The target is a tick transposon protein from Ixodidae, possibly a single domain of it.

Target sequence: MQEFLELQTKRRLQSHETIVEYMYSKNAILNKAPYRLAEEERISLILSGIEDDTWAHPLAAQLCGTVTELIDRAALLDARRRTTLCAENDKKPSSSTASRGQG

Starting minibinder sequence: NSAEEIEKQVEKMIKLAEEEAERFKKSKLFQGYSPEEQAKRLAALKNFSKSMISHFLEEKANQ

Predicted structure:
């Protein structure tokens, strides 16, 4: 009982890990509870450990009913963030269509 | 006293639960939810606390 509560309370999103790593790790800790936690309880406990403001708006827009759904949405949002940062690279293929404007 | 030790542990569990709920309420993630979703998220935390306390008391009854 106390051992589980200490693990649960201490497990929060760290700056050096991905949100998906956090969510899987937190849910694994929640599986150690002395009884099976409801999905809504798991979701709230996972979210309560997220203090990173950059996740606030994207995750608040995701109304998930299960932990699996929450992780799937977080994974897509995380991939989107990385793609957006990479998209600032100025790599744009020129499609050159022969344009025959009147000279 | 065993009864006093159990009561102190329950008080500690309640205090930890209240502190966690307050921390969550201050987060920008929580504040981004609608009032209906906020209530649902807090009710889930409260239900977790109640279930943990009930289970702890049940464990002690089986000692």
């Amino acid at each position: 009982m106390q051992e589980f509560l200490e693990l649960q309370t201490k497990r929060r999103l760290q700056s050096h890990e991905t949100i998906v790593e956090y969510m899987y790790s937190k849910n694994a800790i929640l599986n150690k509870a002395p009884y099976r936690l409801a999905e809504e309880e798991r979701i709230s406990l996972i979210l309560s450990g997220i203090e990173d403001d950059t996740w606030a708006h994207p995750l608040a827009a995701q109304l998930c009913g299960t932990v699996t759904e929450l992780i799937d949405r977080a994974a897509l949002l995380d991939a989107r963030r990385r793609t957006t940062l990479c998209a600032e690279n100025d790599k744009k293929p020129s499609s050159s269509t022969a344009s025959r404007g009147q000279g | 006293n065993s009864a006093e030790e159990i009561e102190k542990q329950v008080e500690k569990m309640i205090k930890l639960a209240e502190e966690e709920a307050e921390r969550f309420k201050k987060s920008k993630l929580f504040q981004g939810y609608s009032p209906e979703e906020q209530a649902k998220r807090l009710a889930a935390l409260k239900n977790f606390s109640k279930s943990m306390i009930s289970h702890f008391l049940e464990e002690k009854a089986n000692q």

All structures and changes in binding described here are computational predictions, and none has been confirmed by measurement.

## Variant 1: positions 9 and 48

If the binder's Gln9 is mutated to Leu and Phe48 to Thr, it is predicted to bind worse. Leu9 loses a hydrogen bond to target Gln2. Phe48 lies against target Phe4, Leu5, Leu37, Glu41 and Leu45, whereas the small Thr makes only a backbone hydrogen bond to target Tyr35. Either loss could be responsible, and the starting design remains the baseline.

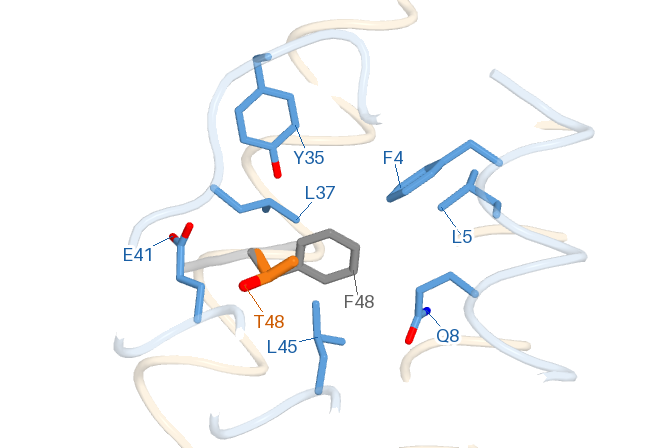
Phe48 to Thr near target Phe4, Leu5, Tyr35 and Leu37, with the old side chain gray, the new one orange and target residues blue. Each close-up shows one of several predicted models, with close polar atoms joined by dashes; the description keeps to bonds found in a majority of the models.

## Variant 2: positions 23 and 37

For the variant combining Arg23 to Glu with Glu37 to Asn, the modelled interface binds about as before. Position 23 exchanges one like-charged neighbor, target Arg12, for another, target Glu51, so repulsion may simply move. Asn37 touches target Leu63 as Glu did. Neither mutation is kept.

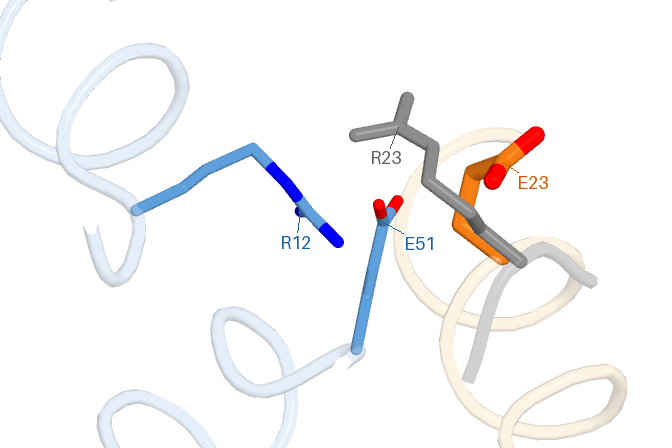
Arg23 to Glu, with target Arg12 and Glu51.

## Variant 3: position 51

With Ser51 to Arg, predicted affinity stays roughly where it was. Arg retains the contact with target Tyr35, adding a salt bridge to target Glu41 and a hydrogen bond to the backbone of target Arg36. The cost of desolvating and ordering a long, charged side chain may offset these gains. Ser51 stays.

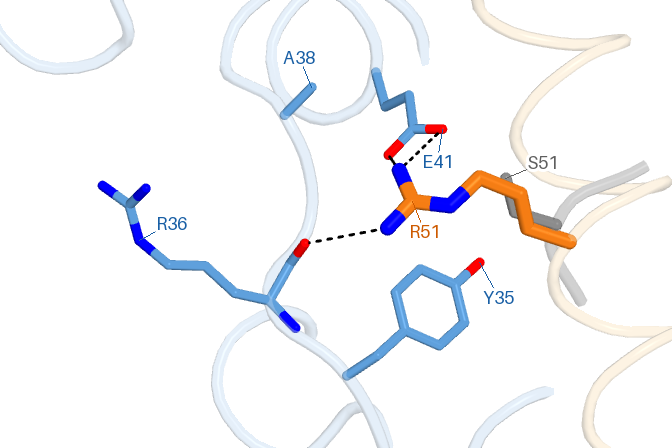
Ser51 to Arg, with target Tyr35, Arg36 and Glu41.

## Variant 4: position 48

If Phe48 becomes Asn, the binder is expected to bind about equally well. Asn leaves target Phe4, Leu5 and Leu45, but still meets target Leu37 and Glu41 and hydrogen-bonds to target Tyr35. Polar contact apparently can compensate for the ring, so its removal alone need not explain variant 1. The baseline keeps Phe48.

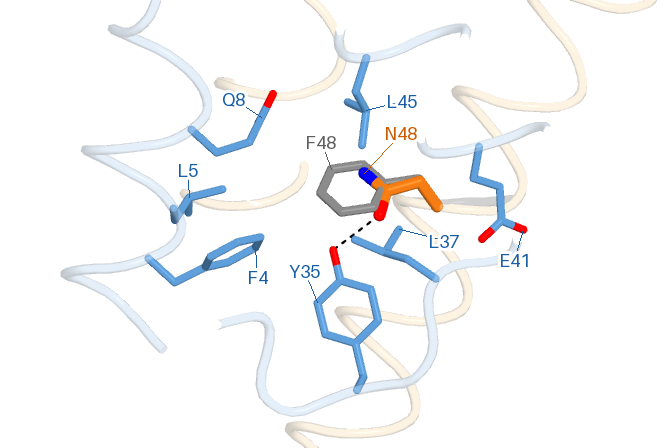
Phe48 to Asn, with target Phe4, Leu5, Tyr35, Leu37 and Glu41.

## Variant 5: position 52

For the Met52 to Leu variant, computed binding is essentially unchanged. Leu covers the same target residues, Met1, Phe4, Leu5, Pro34 and Tyr35, although the position loses its backbone hydrogen bond to the last. This nonpolar patch seems to accept either side chain, and Met52 is retained.

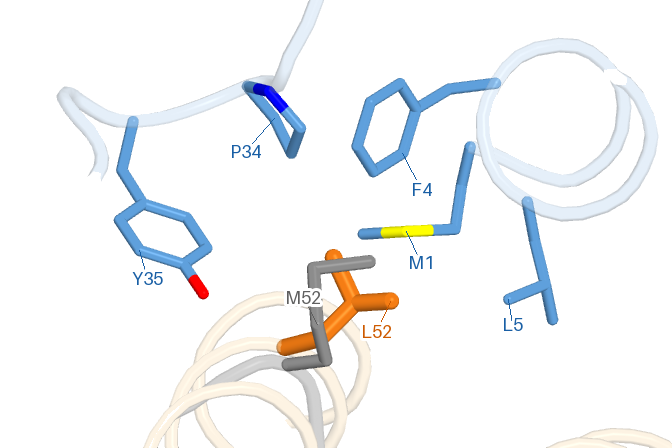
Met52 to Leu, with target Met1, Phe4, Leu5, Pro34 and Tyr35.

## Variant 6: positions 27 and 37

With Ser27 to Thr and Glu37 to Asn, predicted affinity rises. In a binder loop, Ser27 grazes target Ile50, and Thr extends this faint contact to target Ser48 and Glu51. Asn37 stays against target Leu63, while binder Arg41 gains contact with target Ile43. These small changes do not clearly explain the gain, and neither mutation is tested alone. Both enter the baseline.

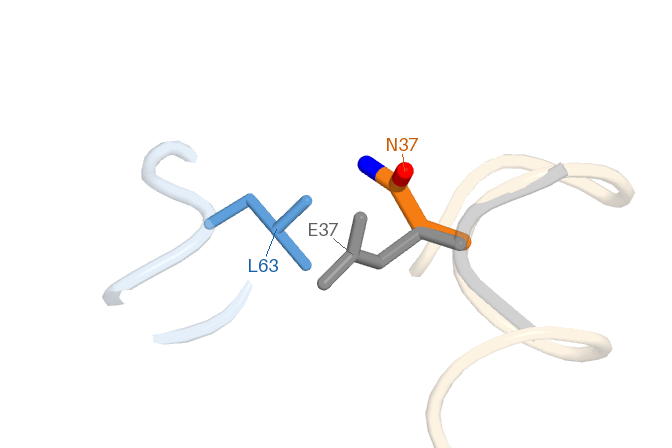
Glu37 to Asn, with target Leu63.

## Variant 7: position 44

If Ala44 is replaced by Leu, the binder is predicted to bind worse. Both touch target Glu40, an acidic partner poorly suited to a larger hydrocarbon. Nearby, binder Arg41 loses contact with target Ile43 and a hydrogen bond to the backbone of target Cys64, suggesting that Leu disturbs it. Ala44 stays.

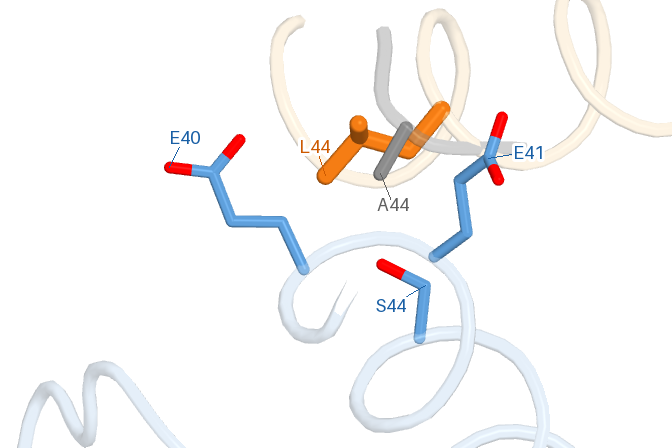
Ala44 to Leu, with target Glu40, Glu41 and Ser44.

## Variant 8: positions 29 and 37

For the variant with Leu29 to Phe and Asn37 to Leu, the modelled interface binds far worse. Phe29 keeps target Leu47 and Ala56 but loses target Leu59, and binder Tyr33 separates from target Leu47. Leu37 still meets target Leu63. The ring may fit this hydrophobic surface poorly, though the mutations cannot be judged separately. Both are discarded.

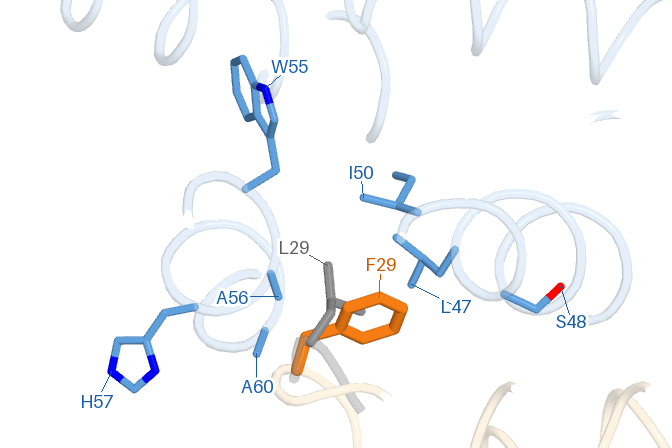
Leu29 to Phe, with target Leu47, Ile50, Ala56 and Ala60.

## Variant 9: positions 41 and 44

With Arg41 to Met and Ala44 to Lys, expected affinity hardly moves. Met41 gives up Arg's salt bridge to target Glu40 and its other contacts, resting instead on target Leu63. Lys44 takes over the salt bridge, so gains and losses may balance. The baseline is unchanged.

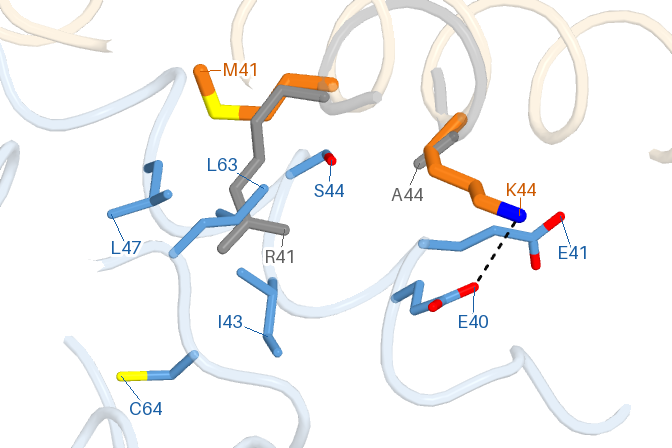
Arg41 to Met and Ala44 to Lys, with target Glu40, Glu41 and Leu63.

## Variant 10: positions 41 and 51

If Arg41 becomes Ala and Ser51 becomes Phe, predicted binding weakens. Ala41 retains only a backbone hydrogen bond to target Ser44, losing the salt bridge and the packing against target Ile43 and Leu47. Phe51 meets target Tyr35 and Glu41, but binder His55 loses that tyrosine. Either mutation could contribute, and neither is kept.

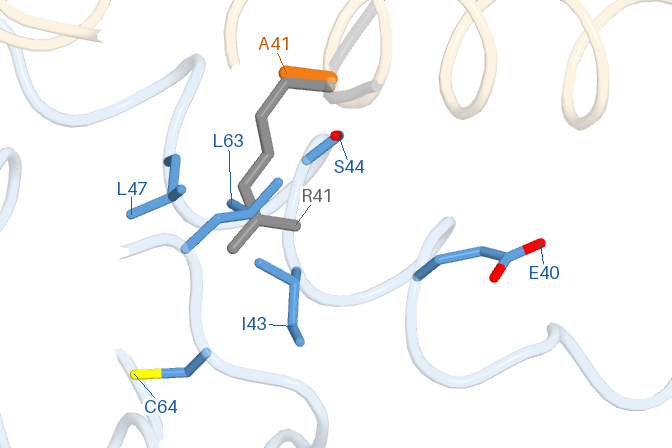
Arg41 to Ala, with target Glu40, Ile43, Ser44 and Leu47.

## Variant 11: position 20

For the Glu20 to Gln variant, the interface is computed to bind better. Gln preserves the hydrogen bonds to target Gln8 and Ser48, while binder Thr27 gains contact with target Glu51, and binder Phe48 with target Gln8. A neutral amide probably costs less to bury between uncharged partners than a carboxylate does. Gln20 joins the baseline.

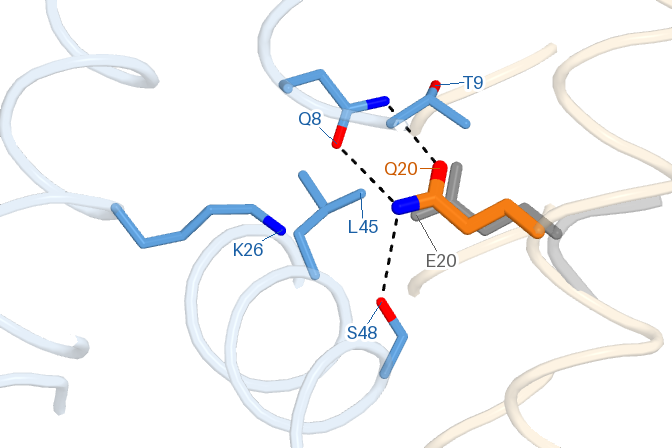
Glu20 to Gln, with target Gln8, Thr9 and Ser48.

## Variant 12: position 41

With Arg41 to Leu, predicted affinity increases. In this baseline Arg has no salt bridge, but touches target Leu47 and Leu63 and hydrogen-bonds to the backbone of target Cys64. Leu instead sits against target Ser44 and Leu63. Binder Tyr33 also gains target Leu63 and a hydrogen bond to the backbone of target Leu59. A compact hydrophobic residue appears to suit the site, and Leu41 is carried forward.

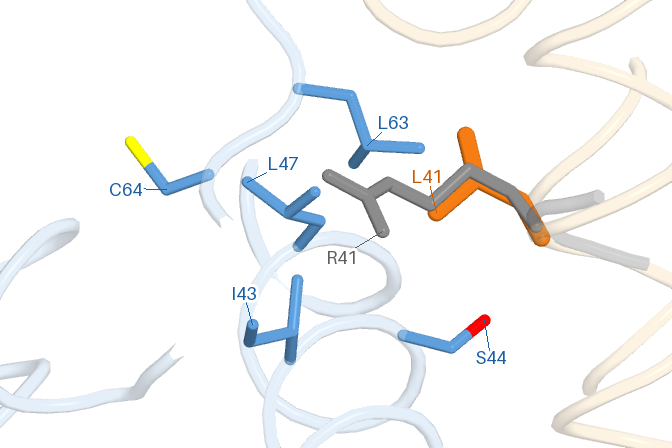
Arg41 to Leu, with target Ser44, Leu47, Leu63 and Cys64.

## Variant 13: position 41

If Leu41 is shortened to Ala, the binder is expected to bind far worse. The backbone hydrogen bond to target Ser44 survives, but packing against target Ser44 and Leu63 disappears, as does binder Tyr33's hydrogen bond. In line with variant 10, this position seems to need enough bulk to reach the target. Leu41 stays.

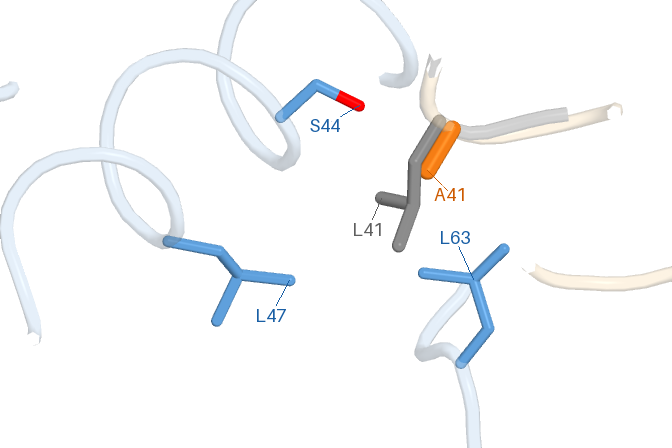
Leu41 to Ala, with target Ser44, Leu47 and Leu63.

## Variant 14: position 59

For the Glu59 to His variant, modelled binding is about the same. Neither side chain, near the end of the binder's third helix, makes lasting contact with the target. The baseline keeps Glu59.

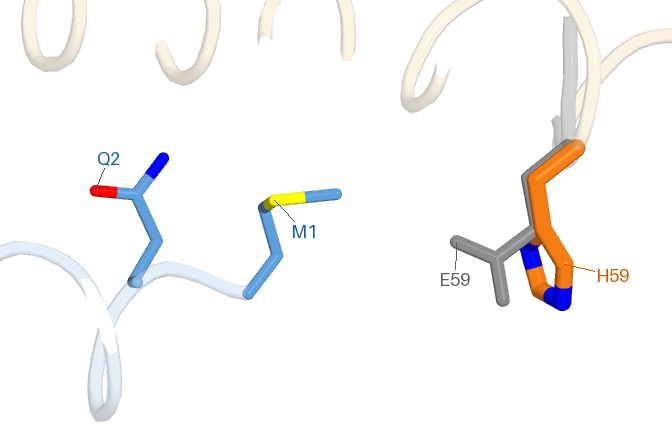
Glu59 to His, with target Met1 and Gln2.

## Variant 15: position 20

With Gln20 to Arg, predicted affinity falls. The hydrogen bonds to target Gln8 and Ser48 vanish, and Arg only brushes target Gln8, Thr9 and Leu45. It is probably too long for the geometry that Glu and Gln both satisfy. Gln20 is retained.

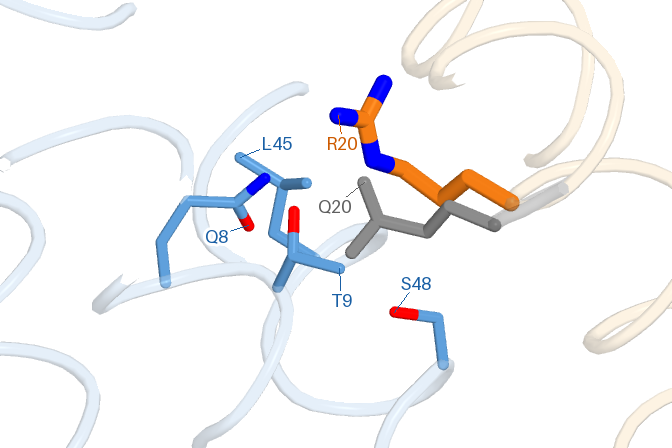
Gln20 to Arg, with target Gln8, Thr9, Leu45 and Ser48.

## Variant 16: position 59

If Glu59 becomes Phe, the binder is predicted to bind about as well. Like Glu and His, Phe finds no stable partner on the target, which suggests that this position lies outside the interface. The mutation is not adopted.

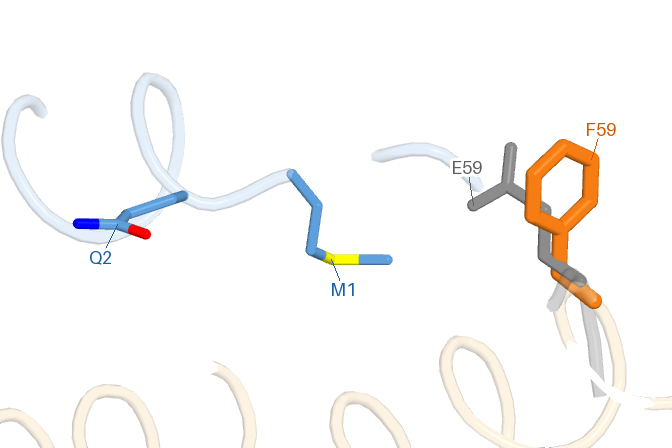
Glu59 to Phe, with target Met1 and Gln2.

## Variant 17: position 24

For the Phe24 to Ala variant, the computed interface binds worse. Ala still touches target Ser48 but cannot reach target Leu47, and binder Gln20 loses target Thr9. The ring's cover over that leucine appears to matter, and Phe24 stays.

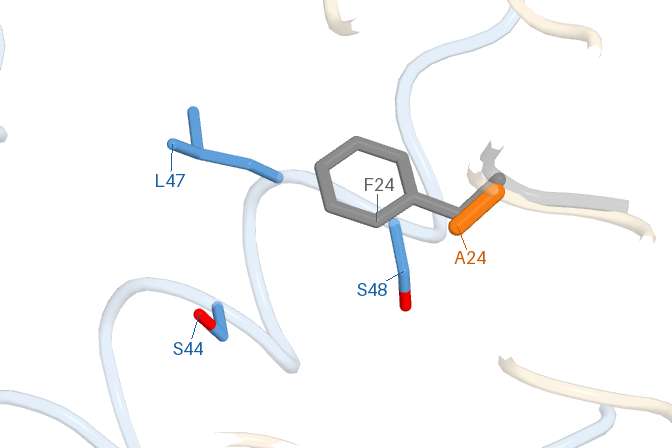
Phe24 to Ala, with target Ser44, Leu47 and Ser48.

## Variant 18: position 13

With Met13 to Lys, expected affinity drops. Lys keeps the contact with target Leu5 and adds a hydrogen bond to target Gln2, while binder Gln20 loses target Thr9. Placing a charge beside the leucine may cost more than the new bond returns. Met13 is kept.

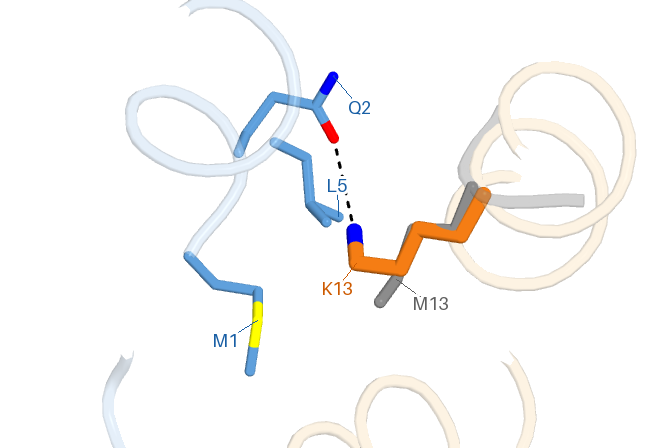
Met13 to Lys, with target Met1, Gln2 and Leu5.

## The final design

The best design is variant 12, which carries Glu20 to Gln, Ser27 to Thr, Glu37 to Asn and Arg41 to Leu. It is predicted to bind far better than the starting design, through a confidently modelled interface.

Final sequence: NSAEEIEKQVEKMIKLAEEQAERFKKTKLFQGYSPENQAKLLAALKNFSKSMISHFLEEKANQ

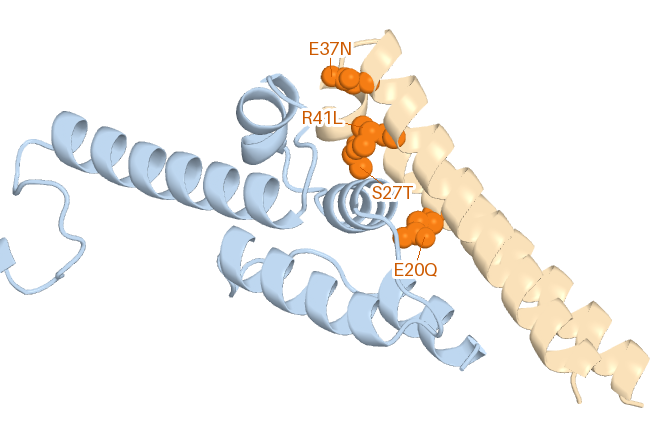
The final complex, with the target pale blue, the binder pale orange and side chains that differ from the start as orange spheres.

## What the predictions favor

The predictions favor nonpolar cover on two target surfaces. Around target Leu47, Leu59 and Leu63, the binder uses Phe24, Leu29, Tyr33 and a medium-sized hydrophobic residue at 41, best Leu among those tried. Around target Phe4, Leu5 and Tyr35, it uses Met13, Phe48 and Met52, with Asn tolerated at 48 and Leu at 52. Between these surfaces, binder position 20 is best served by a neutral amide that hydrogen-bonds to target Gln8 and Ser48. Thr27 and Asn37 are favored as a pair, while position 59 is indifferent to the substitutions tried.

The predictions argue against Ala at binder positions 24 and 41, Lys at 13, Arg at 20 and Leu at 44. Phe29 with Leu37, and Leu9 with Thr48, are disfavored as combinations. An added salt bridge or hydrogen bond does not by itself ensure a predicted gain.